Editing a helical minibinder against a MerR-type protein

One phenylalanine of the target touches all three helices of the binder studied here. The target is an HTH merR-type domain-containing protein from a Chloroflexota bacterium, possibly just one domain of it, and the binder is 64 residues long. All structures and outcomes below are computational predictions, not laboratory measurements.

Target sequence: MQNRGLYIISVAAGILEMHPQTLRKYERAGFIEPPRSGAIRLYSESDIARLRLIKHFVENMGLNIPGVRLALRLTERLVDLIDHIPARGPVNQRVLREIEGMFGDLGLRVQPNQSASSPPNNERDSNESFQVFRDEVIRFITHR

Starting binder: MTEEELKEFFKRFLRNILNPESSKEDKLDYLLEQVYRLIKQVKDGKDPEVIERIFKEAKKEVLS

Modelled complex:
């Protein structure tokens, strides 16, 4: 019976439409840490969602490895912030400090991709790119 | 984006996040949109010390 949420590398690569070597590259970069059963990597639903975010950062936003690392750090801070936003009332000083930290992290320079693939300057394409980002972050939050 | 435009952006952001009447879901949607915008600006090479200074100025103005 198919267990939801654990995939070997070939299945994960197929789902993501990525080459398995690209998944290994991202693991070596520290972007994902799939659990292992012996020598076999088992990708969780959370790993898949994280990899979709990485794909978006590389392919749609043109980020290089240091840029993806920064974007992932910001996404993780955002996910942590959501847990501290109260259902009622104003956000507190802890949330404000986390937001300040995120803006500080965003101030770090990110080298653009050397292939110089500029994203389309079409405002319509920019809105679709945000929706992909939003959907993938929400999916990541759901599967953490 | 000029420094003054960035400060006004941060002030608007802070007012939205501090609004006690907005729901958690509205705050989340707003936060996601703003983080996405900021990721794009980091790609454009903004100086991190300038970003941090402007945010602190905006925070003071909103919280004063």
């Amino acid at each position: 019976m198919q267990n939801r949420g654990l995939y070997i590398i070939s299945v994960a690569a197929g789902i993501l439409e990525m080459h398995p070597q690209t998944l290994r590259k991202y693991e070596r970069a520290g972007f994902i840490e799939p659990p292992r059963s012996g020598a076999i990597r088992l990708y969780s639903e959370s790993d898949i969602a994280r990899l979709r975010l990485i794909k978006h950062f590389v392919e749609n936003m043109g980020l290089n490895i240091p840029g993806v690392r920064l974007a992932l750090r910001l996404t993780e801070r955002l996910v942590d912030l959501i847990d501290h936003i109260p259902a009622r009332g104003p956000v507190n000083q802890r949330v404000l400090r986390e937001i300040e930290g995120m803006f500080g992290d965003l101030g770090l320079r990110v080298q653009p991709n050397q292939s110089a693939s500029s994203p389309p300057n079409n405002e319509r394409d920019s809105n679709e790119s945000f929706q992909v980002f939003r959907d993938e972050v929400i999916r990541f939050i759901t599967h953490r | 984006m000029t420094e003054e435009e960035l400060k006004e952006f941060f002030k608007r952001f802070l007012r939205n996040i501090l609004n006690p009447e907005s729901s958690k879901e509205d705050k989340l949607d707003y936060l996601l949109e703003q983080v996405y915008r900021l990721i794009k600006q980091v790609k454009d090479g903004k100086d991190p010390e300038v970003i941090e200074r402007i945010f602190k100025e905006a925070k003071k103005e909103v919280l004063s």

That phenylalanine is the target's F103. Beside it, the binder's helix 2 lies along a largely hydrophobic surface that includes the target's L78, F130 and F133, while the end of helix 1 and the start of helix 2 meet the target's loop from I85 to V91. Each round edits the best design so far and is judged against it.

Round 1 makes N19→D/E52→K, and the pair is expected to help. In the binder's first loop, N19 has no stable contact, while D19 grazes the target's G89 and P90. On helix 3, E52 sits near the target's E100, another negative charge, whereas K52 rests against the target's F103. Relief of that repulsion is a plausible reason, but neither edit is tested alone. Both carry forward.

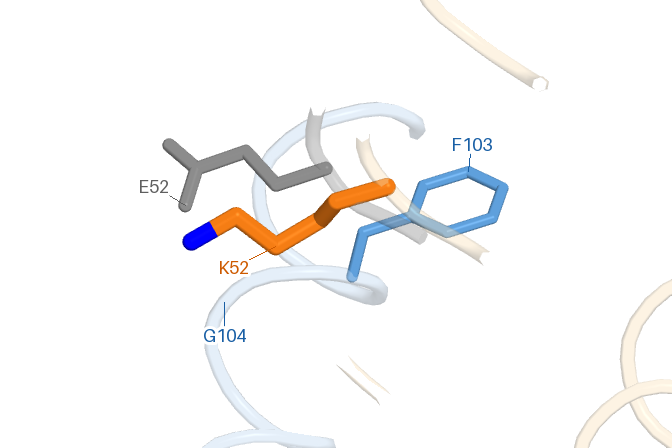
E52→K beside the target's F103 and G104, with the old side chain gray, the new one orange and target residues blue. Dashes in these pictures mark polar contacts in a single prediction; the description keeps to bonds found in a majority of the models.

Round 2 tries K43→L, a large predicted loss. Near the end of helix 2, K43 lies against the target's M61, G62 and L63. With leucine the model cannot place the binder confidently, so there are no new contacts to read. Lysine's long, flexible chain may suit this edge better than a branched one. K43 stays.

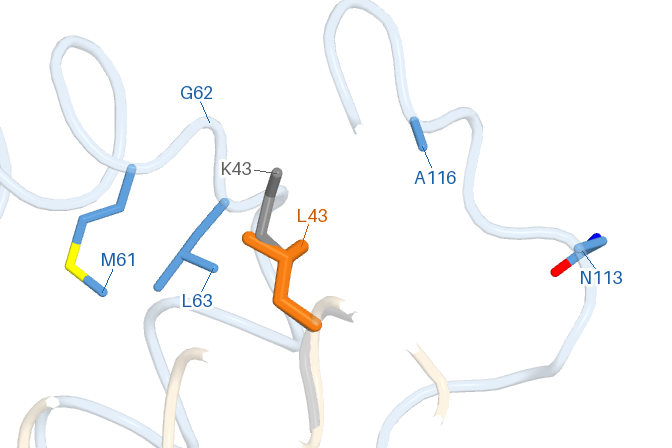
K43→L with the target's M61, G62 and L63.

In round 3, K40→F makes the design less likely to bind, by the model. K40, a turn earlier on helix 2, leans on the target's M61. An aromatic ring can pair well with methionine, yet no reliable binding arrangement emerges here, and the cause is unclear. The edit is dropped.

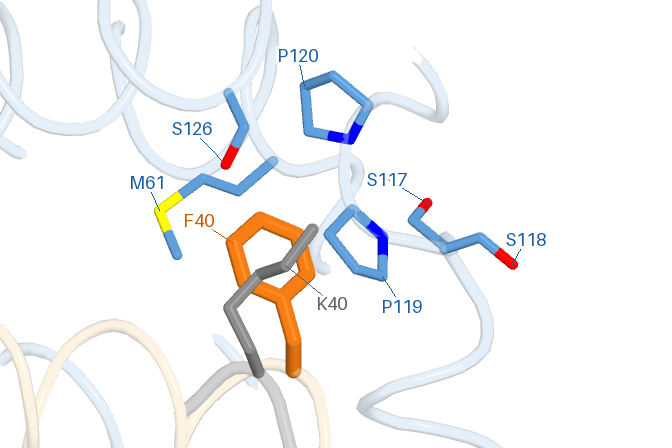
K40→F near the target's M61, S117 and S126.

Round 4 brings S22→I, which is expected to hurt. The binder's loop residue S22 brushes the target's A87, R88 and G89, but isoleucine finds no steady partner. Nearby, the binder's K27 loses its hydrogen bond to the backbone of G89. A bulky, branched residue probably fits this turn poorly, and serine is kept.

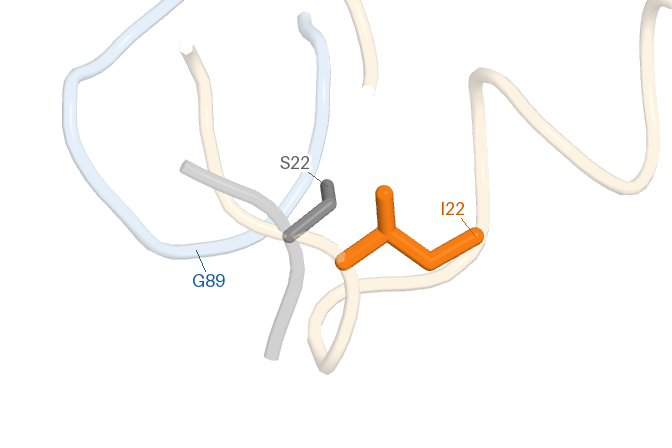
S22→I next to the target's G89.

With L32→I in round 5, the binder is predicted to bind much more tightly. In the middle of helix 2, L32 touches the target's L78, F130 and V137. Isoleucine keeps these and also reaches F133, R134 and I138. The two side chains are the same size, so the gain likely comes from shape: branching closer to the backbone seems to fill this hydrophobic patch better. The binder's Y36 gives up a hydrogen bond to the target's S129, while its S22 gains a backbone bond to the target's G89. This becomes the best design so far.

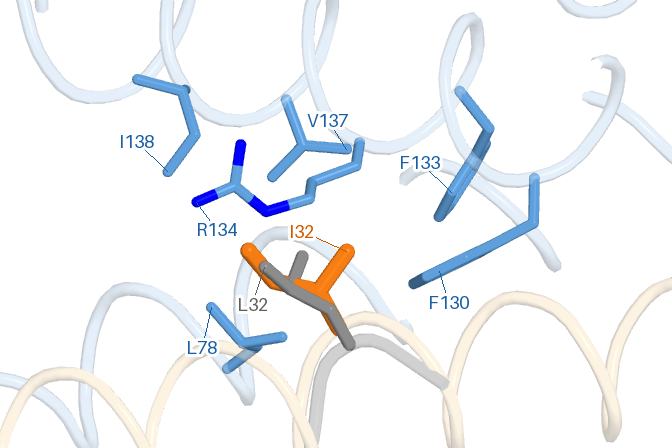
L32→I among the target's L78, F130, F133, R134, V137 and I138.

Round 6 tests D29→E, and the predicted loss is large. On helix 2, both acids form a salt bridge with the target's R134, and glutamate also lies against it. Farther off, however, the binder's E21, S22 and K24 lose polar links to the target's R88, G89 and A87. The longer side chain may keep its bridge only by nudging the binder away from that loop. D29 remains.

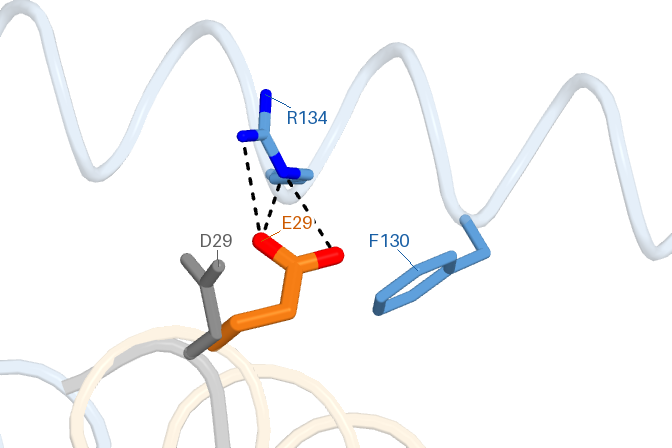
D29→E with the target's F130 and R134.

Round 7's edit, K56→F, makes the design more likely to bind, by the model. In the best design so far, K56 on helix 3 has no lasting contact with the target. Phenylalanine settles against the target's E100, perhaps covering the nonpolar stem of that side chain. The edit is carried forward.

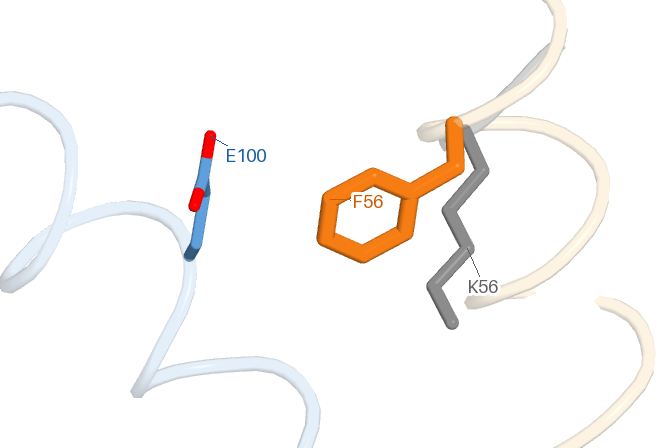
K56→F beside the target's E100.

Round 8 makes K59→E, and the binder is predicted to bind far more weakly. K59, on helix 3, forms a salt bridge with the target's E100, whereas glutamate only skims the target's Q93 and L96. The binder moves, and its I17, S22 and K27 lose hydrogen bonds to the target's loop. Turning attraction into repulsion near E100 is the likely trigger. Lysine is retained.

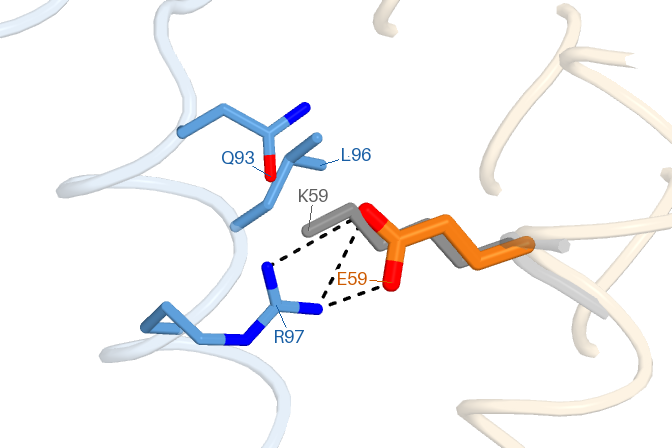
K59→E near the target's Q93, L96 and R97, with the old binder laid onto the new pose.

Round 9 combines E21→S/F55→N, which is expected to hurt badly. The binder's loop residue E21 makes a backbone hydrogen bond with the target's R88, and F55 on helix 3 lies against the target's E100 and F103. After the edits, the model finds no convincing placement. Trading an aromatic ring for a small polar group could weaken the packing on F103, but this round cannot separate the two edits. Neither is kept.

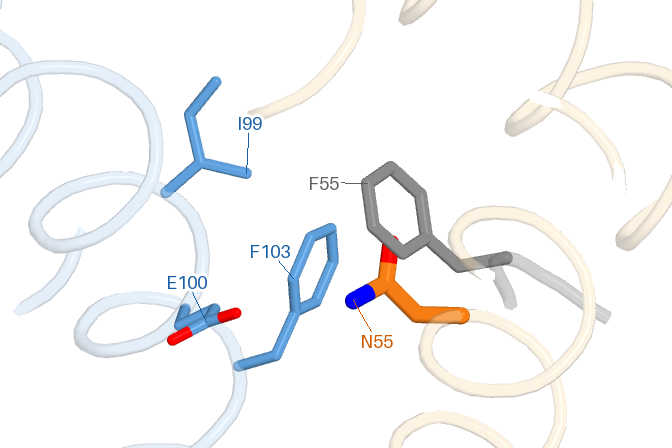
F55→N with the target's I99, E100 and F103.

In round 10, Q34→L leaves predicted binding about the same. From helix 2, glutamine and leucine alike only graze the target's I99, M102 and F103. The position is probably too far from them for a greasier side chain to pay off. The best design so far keeps Q34.

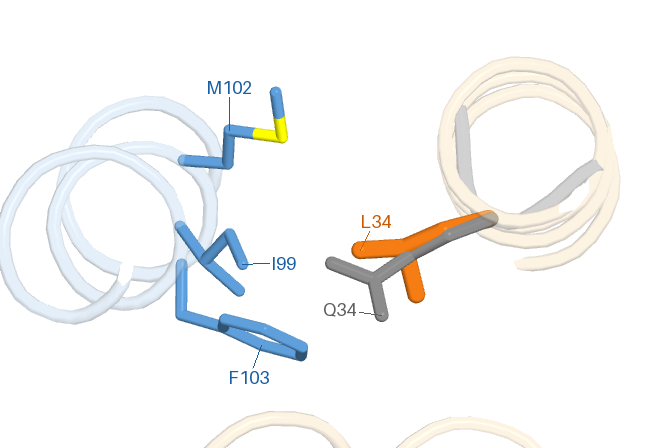
Q34→L near the target's I99, M102 and F103.

Round 11 tries I32→V, a predicted loss. Valine still touches the target's L78, F130, F133 and R134, but no longer reaches V137 or I138. Taken with round 5, this suggests that the patch wants both the early branch, which leucine lacks, and the length, which valine lacks. I32 stays.

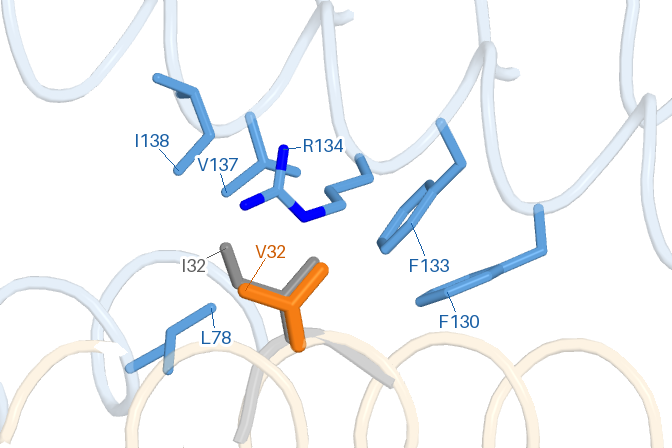
I32→V among the target's L78, F130, F133, R134, V137 and I138.

After L38→I/V42→Y in round 12, the design is much less likely to bind, by the model. Both positions are on helix 2. L38 touches the target's M102, F103 and L106, and isoleucine loses M102. V42 nestles against the target's L70, L106 and V110, while tyrosine just brushes V110, perhaps because it is too big for the space. Either edit could be responsible, and both are discarded.

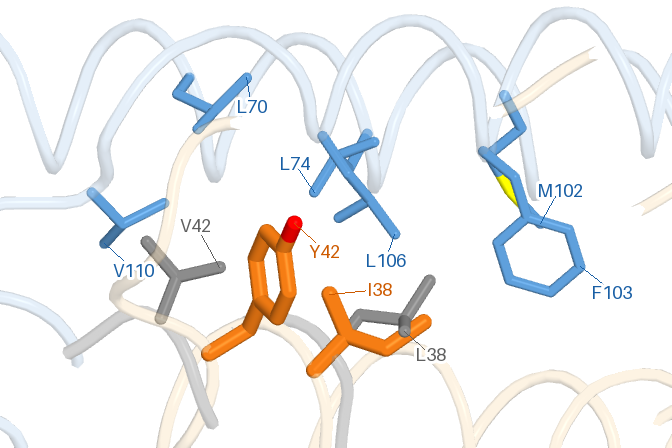
L38→I/V42→Y with the target's L70, M102, F103, L106 and V110.

Round 13 makes V35→I, for a large predicted loss. At the center of helix 2, V35 sits among the target's L74, L78, M102 and F133. Isoleucine loses F133 and the binder shifts, breaking backbone bonds from its I17, S22 and K24 to the target's loop. The pocket appears to have no room for an extra carbon, so valine stays.

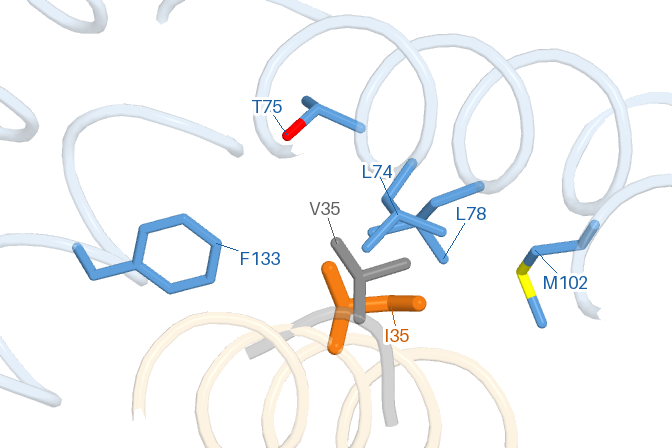
V35→I among the target's L74, L78, M102 and F133.

Round 14 introduces P48→W, and the binder is predicted to bind much more weakly. At the start of helix 3, P48 rests on the target's L106. Tryptophan makes only glancing contact with the target's F103, G104 and G107, and the binder's S22 and K24 again lose their backbone bonds to the loop. The large ring seems to find no pocket, and proline may also help shape the start of the helix. The edit is set aside.

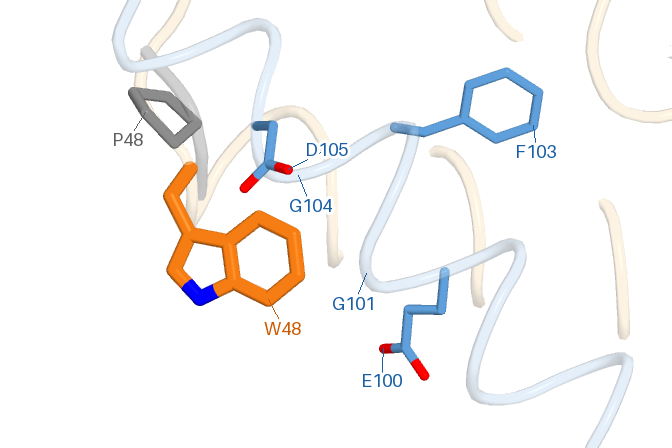
P48→W near the target's F103 and G104, with the old binder laid onto the new pose.

Round 15 takes E21→S alone, and it is expected to hurt a great deal. The backbone bond with the target's R88 disappears, and serine holds no steady contact. The binder slips, and its I17 and S22 lose their bonds to the target's V91 and G89. Glutamate's charge may help hold this loop beside the arginine. Since this edit is so costly by itself, round 9 gives no clear verdict on F55→N. E21 is kept.

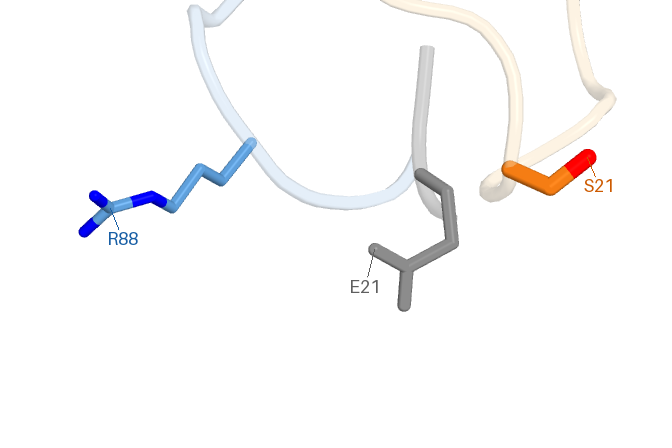
E21→S beside the target's R88.

Round 16 tests E33→Q, a large predicted loss. On helix 2, both side chains lie against the target's F130, so the local contact does not explain the result. The binder nonetheless shifts, and its I17, S22 and K24 lose their backbone bonds to the target's loop. E33 remains.

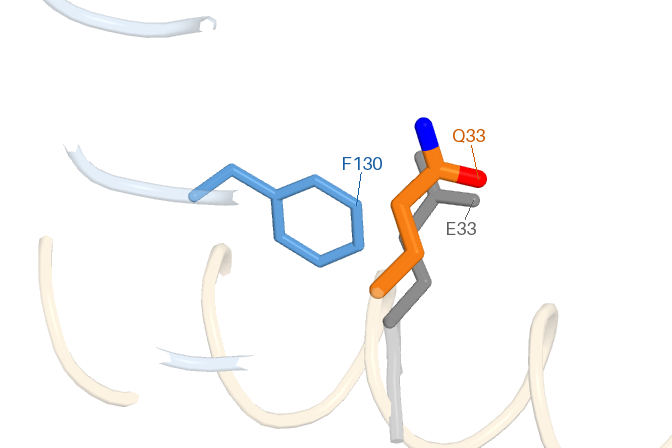
E33→Q beside the target's F130.

The best design overall comes from round 7 and carries N19→D/L32→I/E52→K/K56→F. Its interface is modelled with confidence, and it is predicted to bind far more tightly than the starting binder.

Final binder: MTEEELKEFFKRFLRNILDPESSKEDKLDYLIEQVYRLIKQVKDGKDPEVIKRIFFEAKKEVLS

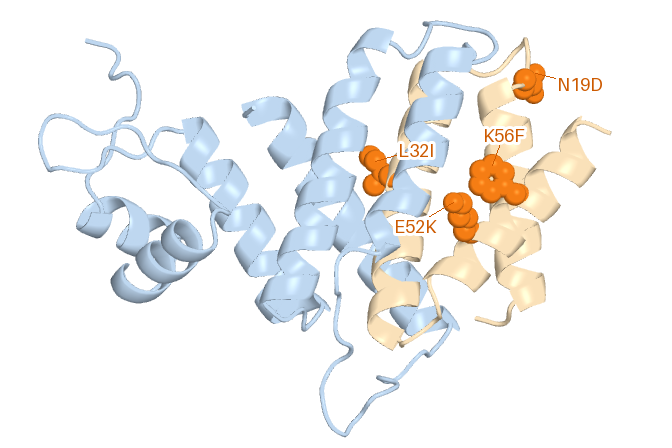
The final complex, with the target pale blue, the binder pale orange and the side chains that differ from the start shown as orange spheres.

For this target, the predictions favor closely fitted hydrophobic side chains along the binder's helix 2. Position 32 does best with isoleucine, reaching from the target's L78 to V137 and I138, and position 35 with the smaller valine. The binder's Y36, L38, I39 and V42 complete that face, and its F10, I51 and F55 help surround the target's F103. Near the target's E100, the model prefers lysine at binder position 59, phenylalanine at 56 and, tested only alongside D19, lysine at 52. Opposite the target's R134, it prefers the short acid D29.

The predictions also favor keeping the binder's I17, E21, S22, K24 and K27 hydrogen-bonded to the target's I85 to V91 loop, since many of the large losses come with broken bonds there, even when the edit is distant. They argue against an acid at binder position 59, extra bulk at 22, 35 or 48, replacing K40 or K43 with hydrophobic residues, and removing the charge of E21 or E33.